# Reviewing an antibody Fv against an Escherichia coli helix-turn-helix regulator

The binder covered a patch of helix and a long adjoining loop on a helix-turn-helix transcriptional regulator from Escherichia coli. This surface mixed arginines and lysines with exposed hydrophobic side chains and occasional acidic ones. All structures and binding outcomes here were computed, with no affinity measurements behind them.

Target sequence: MNTNPNILTIREVAELTGISVGSIRRYIGKPDTNLFPMPFTERGKKLLWHRHEIEEWMNRPRGERLK

Starting Fv: VH: QVQLQESGPGLVKPSETLSLTCTVSGGSISSGKYNWGWIRQPPGKGLEWIGSIYYNGRTFYNPSLKSRVTISVDTSKNQFSLKMNSMTAADTAVYYCARAGIYVSDNDNDYLSFYAAYWGQGTLVTVSS VL: QSALTQPPSVSGAPGQRVAISCTGSSANIGGGYVVHWYQQLPRTAPKLLIYGNDKRPSGVPDRFSGSQSGTSASLVITGLQPEDEADYFCQSNDDNSPGDVFGTGTKVTVL

Folding the sequences together gives this model.
Amino acid sequence: MNTNPNILTIREVAELTGISVGSIRRYIGKPDTNLFPMPFTERGKKLLWHRHEIEEWMNRPRGERLK
Amino acid sequence: QVQLQESGPGLVKPSETLSLTCTVSGGSISSGKYNWGWIRQPPGKGLEWIGSIYYNGRTFYNPSLKSRVTISVDTSKNQFSLKMNSMTAADTAVYYCARAGIYVSDNDNDYLSFYAAYWGQGTLVTVSS
Amino acid sequence: QSALTQPPSVSGAPGQRVAISCTGSSANIGGGYVVHWYQQLPRTAPKLLIYGNDKRPSGVPDRFSGSQSGTSASLVITGLQPEDEADYFCQSNDDNSPGDVFGTGTKVTVL
Repeated sequence: MNTNPNILTIREVAELTGISVGSIRRYIGKPDTNLFPMPFTERGKKLLWHRHEIEEWMNRPRGERLK
Repeated sequence: QVQLQESGPGLVKPSETLSLTCTVSGGSISSGKYNWGWIRQPPGKGLEWIGSIYYNGRTFYNPSLKSRVTISVDTSKNQFSLKMNSMTAADTAVYYCARAGIYVSDNDNDYLSFYAAYWGQGTLVTVSS
Repeated sequence: QSALTQPPSVSGAPGQRVAISCTGSSANIGGGYVVHWYQQLPRTAPKLLIYGNDKRPSGVPDRFSGSQSGTSASLVITGLQPEDEADYFCQSNDDNSPGDVFGTGTKVTVL
């Protein structure tokens, strides 16, 4: 369990965005099909995101969030 | 589709620096969030990962080579490059560039694994005086 | 040490089944990291054959299959054909060296 509120796990990203974990995995696995933020721990065992990157992405107009 | 082509000298003198360039065609280095890598193969031997550069500029290098390797990207030329200092005869190999594919684990460990989805044709680099 | 161990060679007659092992440790395959496989035909660059333990890219025949169990992975070729004569390499990740780790390579000979 992550105790830093500015660092999000995939489940916390799903809760924050309303996007399923399965869809998040699909987005980061096909980065040429979407603009979803990539995790910053790309080589680690645990996928982690910076909260500000997720919130910035969520604040974009809908056409600027996904291809 | 995406194609990769290595270019650079085929002969390097001992102690000098190897400089190779990979030209990407059929797609843009900047068009997605992909990783780009260098892999080498000594004649008659196996594959060795040298290093990778991620779309965001982060680099990861094979620990055994890290002290003498630099990978960089030039998006304006749609190229990425390898520099390897202090070459020796043991560095004689075919050098490949590659674009990584992404595997996303769906188990409890939740991680990314990268594989070489597209390969260049390779270029032989011989280290000889 | 990080290299994944493969048998140096395996052989089979046309139509037969061959299996290639890729043996690691708890630091790599045994730690839950998936295995990718490459085929290298003579005098050519390697080509992706299997990724994520058992997934075939488009264009790879279903007679190629992969699996993983414990600290090892396996590539199986059924219905062996003369064009399958090549070198095969596995690849995974390692906890102790977060770079990519290749197997030692296996030459498949078609008799």

The prefixes H: and L: mark the binder's heavy and light chains, and unprefixed residues belong to the target. Numbering runs sequentially along each chain, without an antibody scheme. Each design was built on, and compared with, the parent sequence, meaning the best one so far.

## The surface near Lys45 and Arg25

The replacement L:Gly31→Ala left predicted binding about as it was. The glycine, in CDR-L1, had only grazed Lys45, and the alanine made no lasting contact. A methyl group apparently mattered little at this edge, and the parent sequence stayed.

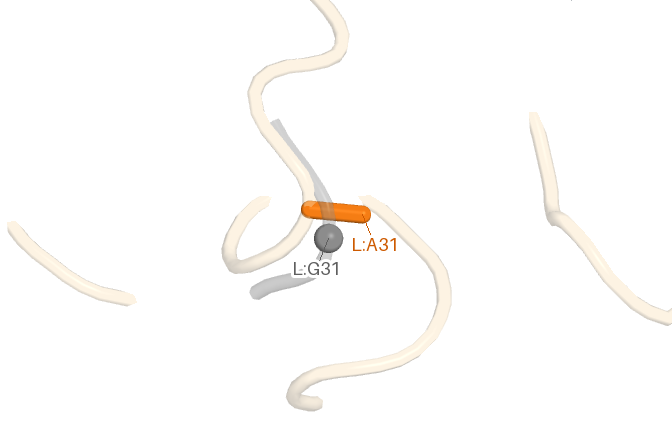
L:Gly31→Ala, with no target residue near enough to draw; close-ups show old side chains in gray, new ones in orange and target residues in blue. Dashes in these pictures mark polar contacts in a single prediction; a bond that most other predictions lack is treated as absent in the text.

The next design combined H:Val104→Phe and H:Tyr111→Met in CDR-H3. Predicted binding was greatly diminished. The valine had rested against Arg25 and Ile28, and the tyrosine against Lys45, but the variant could not be placed reliably. A phenyl ring may have crowded the valine's site, though neither replacement was tested alone.

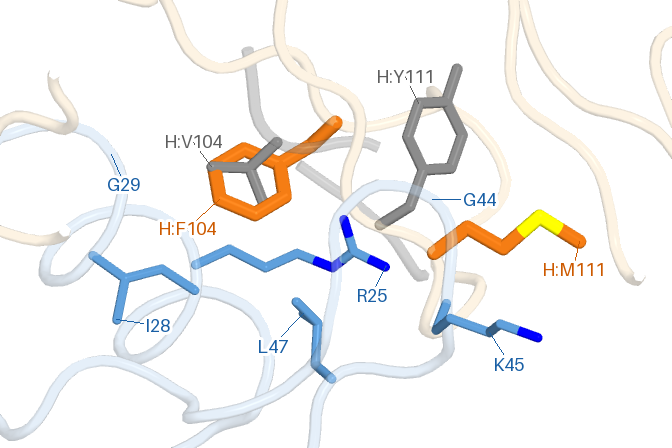
H:Val104→Phe and H:Tyr111→Met, with Arg25, Ile28 and Lys45.

## CDR-H2 and the target loop

With H:Tyr54→Phe and H:Arg58→Leu, modelled binding weakened sharply. The tyrosine had lain against Glu42 and Arg43, hydrogen-bonding to the latter, while the arginine had bonded to the Phe40 backbone. No trustworthy complex emerged. Neither new side chain could form hydrogen bonds, a plausible cost beside this polar stretch.

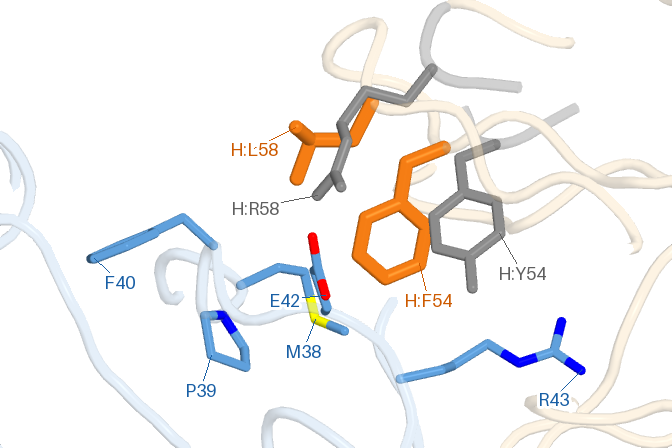
H:Tyr54→Phe and H:Arg58→Leu, with Phe40, Glu42 and Arg43.

Under H:Tyr55→His and H:Arg58→Phe, the predicted interface became much weaker. The tyrosine had covered Met38 and hydrogen-bonded to Glu42; the variant's position was uncertain. Histidine offered less hydrophobic surface, and phenylalanine could not donate the arginine's bond to Phe40, so either might have been responsible.

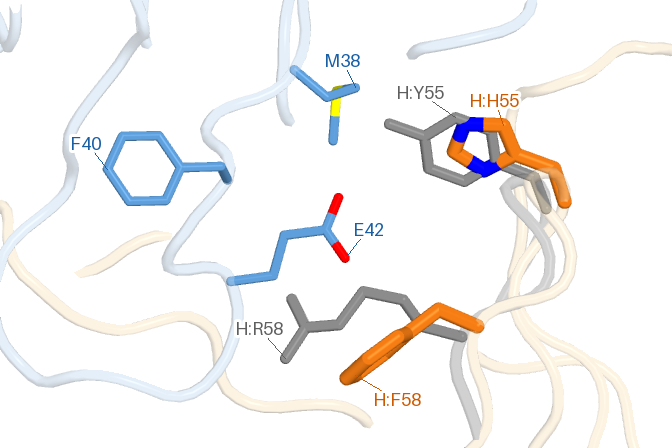
H:Tyr55→His and H:Arg58→Phe, laid onto the earlier design's pose, with Met38, Phe40 and Glu42.

## CDR-L3 and the Arg43 to Lys45 stretch

With H:Tyr111→Arg and L:Pro98→Thr in place, predicted binding was far weaker than for the parent sequence. The tyrosine had leaned on Lys45, and the proline's backbone had hydrogen-bonded to Arg43. The model settled on no dependable arrangement. Repulsion between the new arginine and Lys45 was one possible cause.

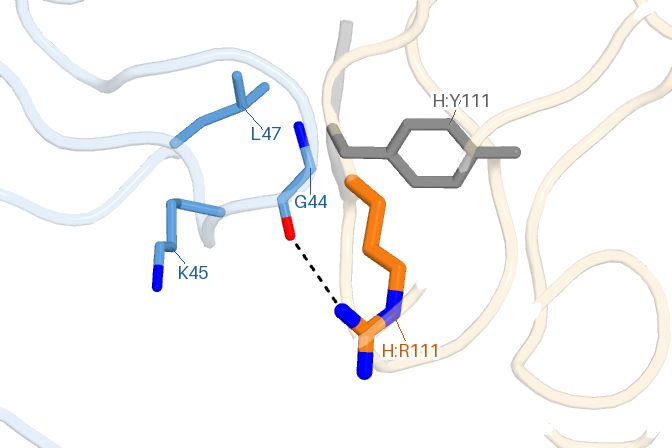
H:Tyr111→Arg, with Gly44, Lys45 and Leu47.

The single replacement L:Pro98→Ile strengthened predicted binding. The isoleucine only brushed Arg43, where proline had made its backbone bond. Elsewhere, H:Arg58 came to rest against Glu42, while H:Asp110 lost a backbone bond to Leu47. These contacts did not clearly explain the gain, although removing proline's ring may have let CDR-L3 adjust. This design became the parent sequence.

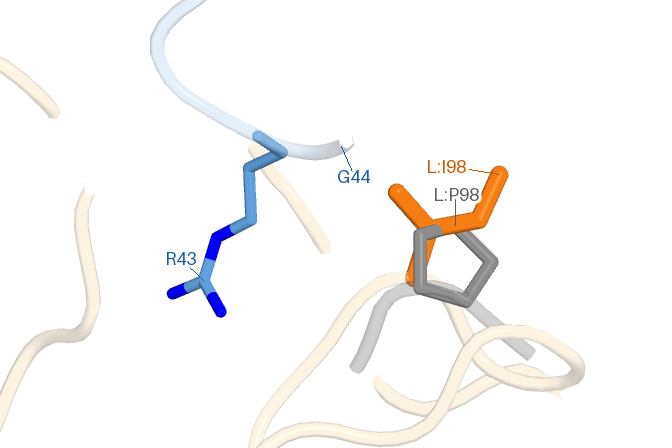
L:Pro98→Ile, with Arg43 and Gly44.

## The hydrophobic surface at Met38 and Leu47

H:Tyr55→Leu was next paired with H:Leu112→Met, and expected binding was severely reduced. Position 55 lost its hold on Met38. The leucine at 112 had touched Ile28 and Leu47, whereas methionine reached Met38, Pro39 and Leu47 and made a backbone bond to Gly44.

H:Asp110 gained a salt bridge to Arg11 and shifted its backbone bond from Lys46 to Leu47, but H:Tyr34 left Pro31 and H:Arg58 no longer lay against Glu42. The new contacts seemingly could not compensate for a disturbed fit.

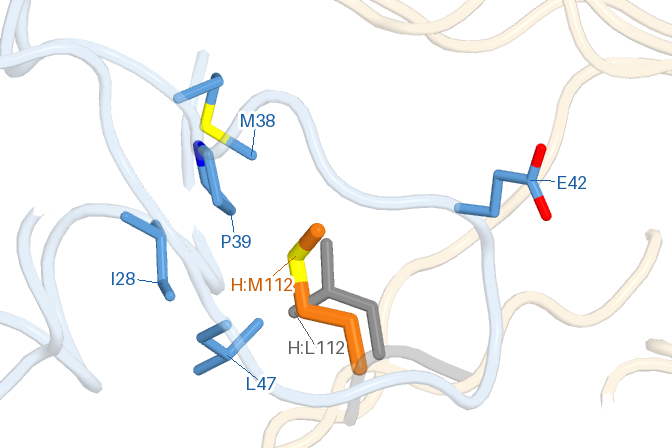
H:Leu112→Met, with Ile28, Met38, Pro39 and Leu47.

With H:Leu112→Val and L:Asp100→Gln, predicted binding fell steeply, and no reliable structure was obtained. Valine shortened the side chain that had reached Ile28 and Leu47, while glutamine removed the charge that had paired with Arg43. Either loss could have mattered.

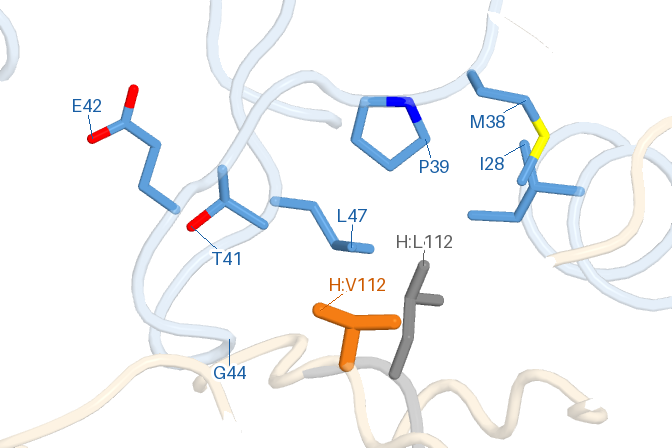
H:Leu112→Val, with Ile28, Met38 and Leu47.

## CDR-H3 along Arg25 and Leu47

Under H:Asp110→Met, the modelled interface became weaker. The aspartate had formed a salt bridge with Arg25, bonded backbone to backbone with Lys46, and lain against Lys46 and Leu47. Methionine instead touched Ile10, Arg25 and Leu47, and H:Val104 gained a backbone bond to Arg25. In this parent sequence, hydrophobic contact appeared a poor exchange for the charge pair.

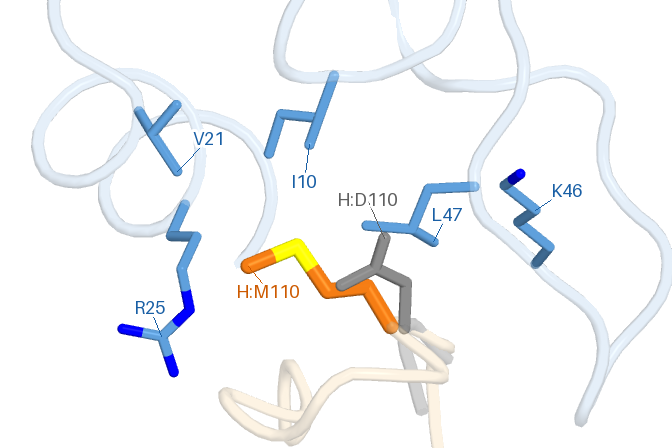
H:Asp110→Met, with Ile10, Arg25, Lys46 and Leu47.

With H:Val104→Phe, H:Ser105→Tyr and H:Tyr111→Glu in place, predicted binding was far below that of the parent sequence. The original residues had contacted Arg25, Ile28 and Lys45, the serine through a backbone bond to Arg25. The variant could not be docked with confidence. Glutamate might have complemented Lys45, but adjacent aromatic rings may have overfilled the space by the helix.

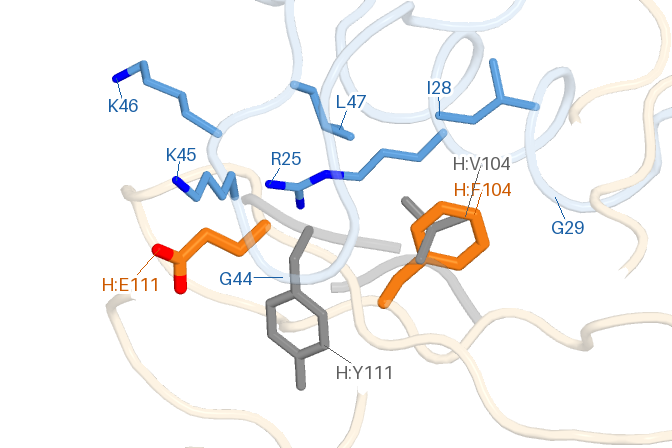
H:Val104→Phe and H:Tyr111→Glu, with Arg25, Ile28 and Lys45.

The replacement H:Asp110→Thr weakened predicted binding. Threonine hydrogen-bonded to Arg25 in place of the salt bridge and kept touching Leu47, to which the backbone bond moved from Lys46. H:Arg58 also lost its packing against Glu42. Like methionine, it suggested that Arg25 preferred a charged partner to a neutral one.

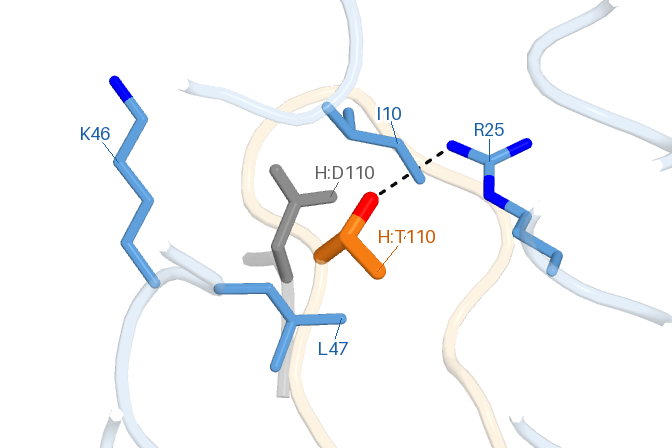
H:Asp110→Thr, with Arg25, Lys46 and Leu47.

Another design joined H:Ile102→Tyr with H:Tyr111→Phe, and computed binding dropped heavily. The isoleucine had fitted against Gly29 and Pro31, and the tyrosine against Lys45; the variant had no well-defined placement. A large ring so near the target backbone may have been hard to accommodate, though the lost hydroxyl at 111 could not be excluded.

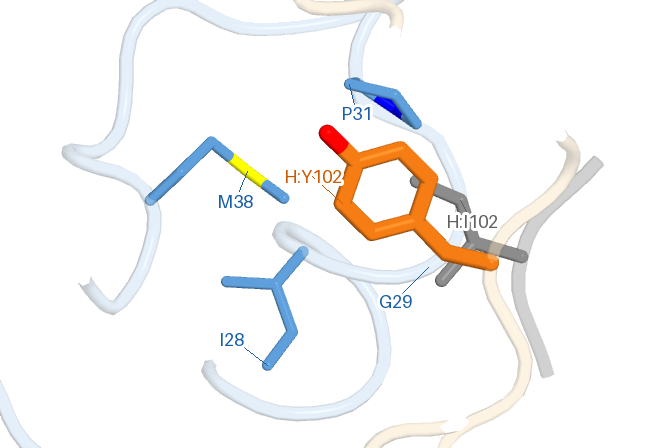
H:Ile102→Tyr, with Ile28, Gly29 and Pro31.

## The surroundings of Glu42 and Arg43

With H:Asn35→Asp and L:Gly31→Ala, predicted binding improved. The asparagine, in CDR-H1, had made no stable contact, whereas aspartate formed a salt bridge with Arg43. H:Ser52 also gained a hydrogen bond to Arg43, H:Phe114 settled against it, and H:Leu112 met Glu42.

L:Ala31 kept the backbone bond to Lys45 that glycine made in this parent sequence. Since that replacement had earlier been neutral alone, the new charge pair was the likelier cause. Both were carried forward.

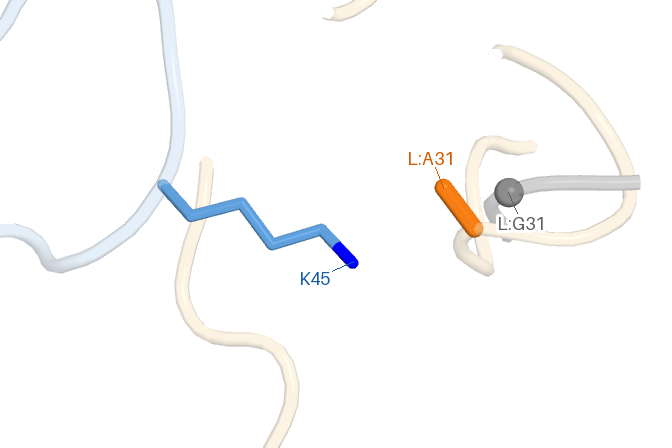
L:Gly31→Ala, with Lys45.

Under H:Phe60→Asn, H:Asp110→Met and H:Tyr111→Gly, the predicted interface became stronger. The phenylalanine had lain against Glu42 and Arg43; asparagine hydrogen-bonded to Glu42 and still touched Arg43. Glycine exchanged the tyrosine's packing on Lys45 for a backbone bond to it. Methionine only skimmed Lys45, Lys46 and Leu47, giving up the aspartate's closer contacts and backbone bond to Lys46. H:Asn107 lost a backbone bond to Arg25, and L:Ile98 its packing on Arg43.

Methionine at 110 had been unfavorable alone, but in this parent sequence the aspartate no longer bridged to Arg25, and in the variant H:Asp108 took up that role while also touching Arg11. Glycine's flexibility may have allowed this rearrangement, although no replacement could be credited individually. All three entered the parent sequence.

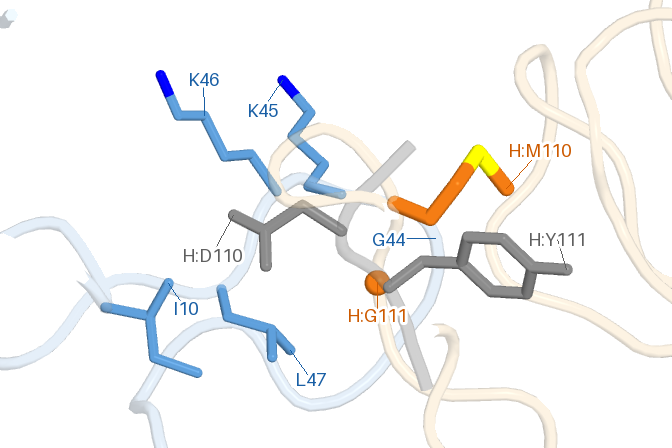
H:Asp110→Met and H:Tyr111→Gly, with Lys45, Lys46 and Leu47.

## The flank at Pro31 and Met38

With H:Gly32→Leu, H:Tyr55→Phe and H:Leu112→Ile in place, modelled binding was much weaker than for the parent sequence. Leucine lost the glycine's faint contact with Pro31, and phenylalanine did not maintain the tyrosine's contact with Met38. Isoleucine kept Glu42 and Leu47, adding Pro39 and a backbone bond to Glu42.

H:Tyr34 gained a hydrogen bond to Asp32, but H:Lys33 lost its backbone bond to Pro31, H:Asn60 left Arg43 and H:Asp108 left Arg11. The scattered losses suggested a shifted fit that could not be traced to one replacement.

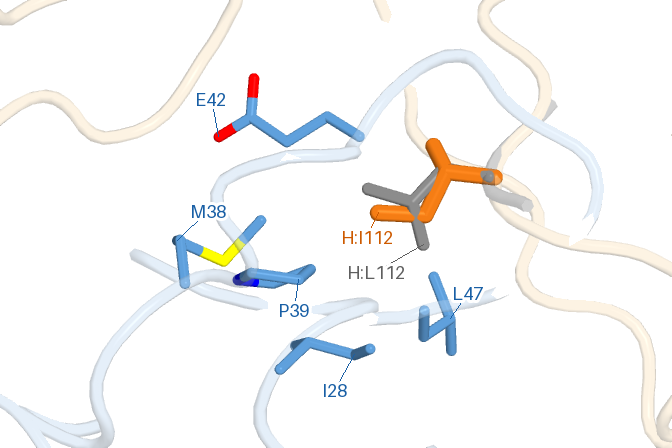
H:Leu112→Ile, with Pro39, Glu42 and Leu47.

## The whole complex

The best design carried H:Asn35→Asp, H:Phe60→Asn, H:Asp110→Met, H:Tyr111→Gly, L:Gly31→Ala and L:Pro98→Ile. Its predicted binding was far better than that of the starting Fv, and its interface was modelled with confidence.

Final Fv: VH: QVQLQESGPGLVKPSETLSLTCTVSGGSISSGKYDWGWIRQPPGKGLEWIGSIYYNGRTNYNPSLKSRVTISVDTSKNQFSLKMNSMTAADTAVYYCARAGIYVSDNDNMGLSFYAAYWGQGTLVTVSS VL: QSALTQPPSVSGAPGQRVAISCTGSSANIGAGYVVHWYQQLPRTAPKLLIYGNDKRPSGVPDRFSGSQSGTSASLVITGLQPEDEADYFCQSNDDNSIGDVFGTGTKVTVL

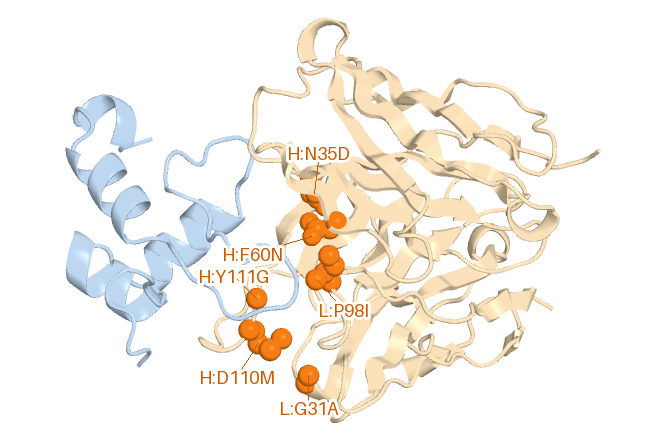
The final complex, with the target in pale blue, the binder in pale orange and side chains that differ from the start as orange spheres.

## What the target wants from a binder

The predictions favored acidic partners for the target's arginines. Arg43 paired with H:Asp35 and L:Asp100, with H:Trp49 and H:Phe114 alongside. Arg25 took backbone bonds from H:Ser105 and H:Asp106 and a salt bridge from H:Asp108; removing its earlier partner at H:110 without a substitute was unfavorable. Glu42 suited the donors H:Arg58 and H:Asn60, while Lys45 could be held through the backbone of H:Gly111. Isoleucine was preferred to proline at L:98.

On the hydrophobic surface, the predictions favored the existing shapes: H:Lys33 and H:Tyr34 over Pro31, H:Tyr55 on Met38, H:Ile102 against Gly29 and Pro31, H:Val104 against Ile28, and H:Leu112 on Leu47. They argued against aromatic bulk at H:102 or H:104, nonpolar side chains at H:58, and even conservative changes at H:55 or H:112. Those warnings all came from combined replacements, so each remained provisional.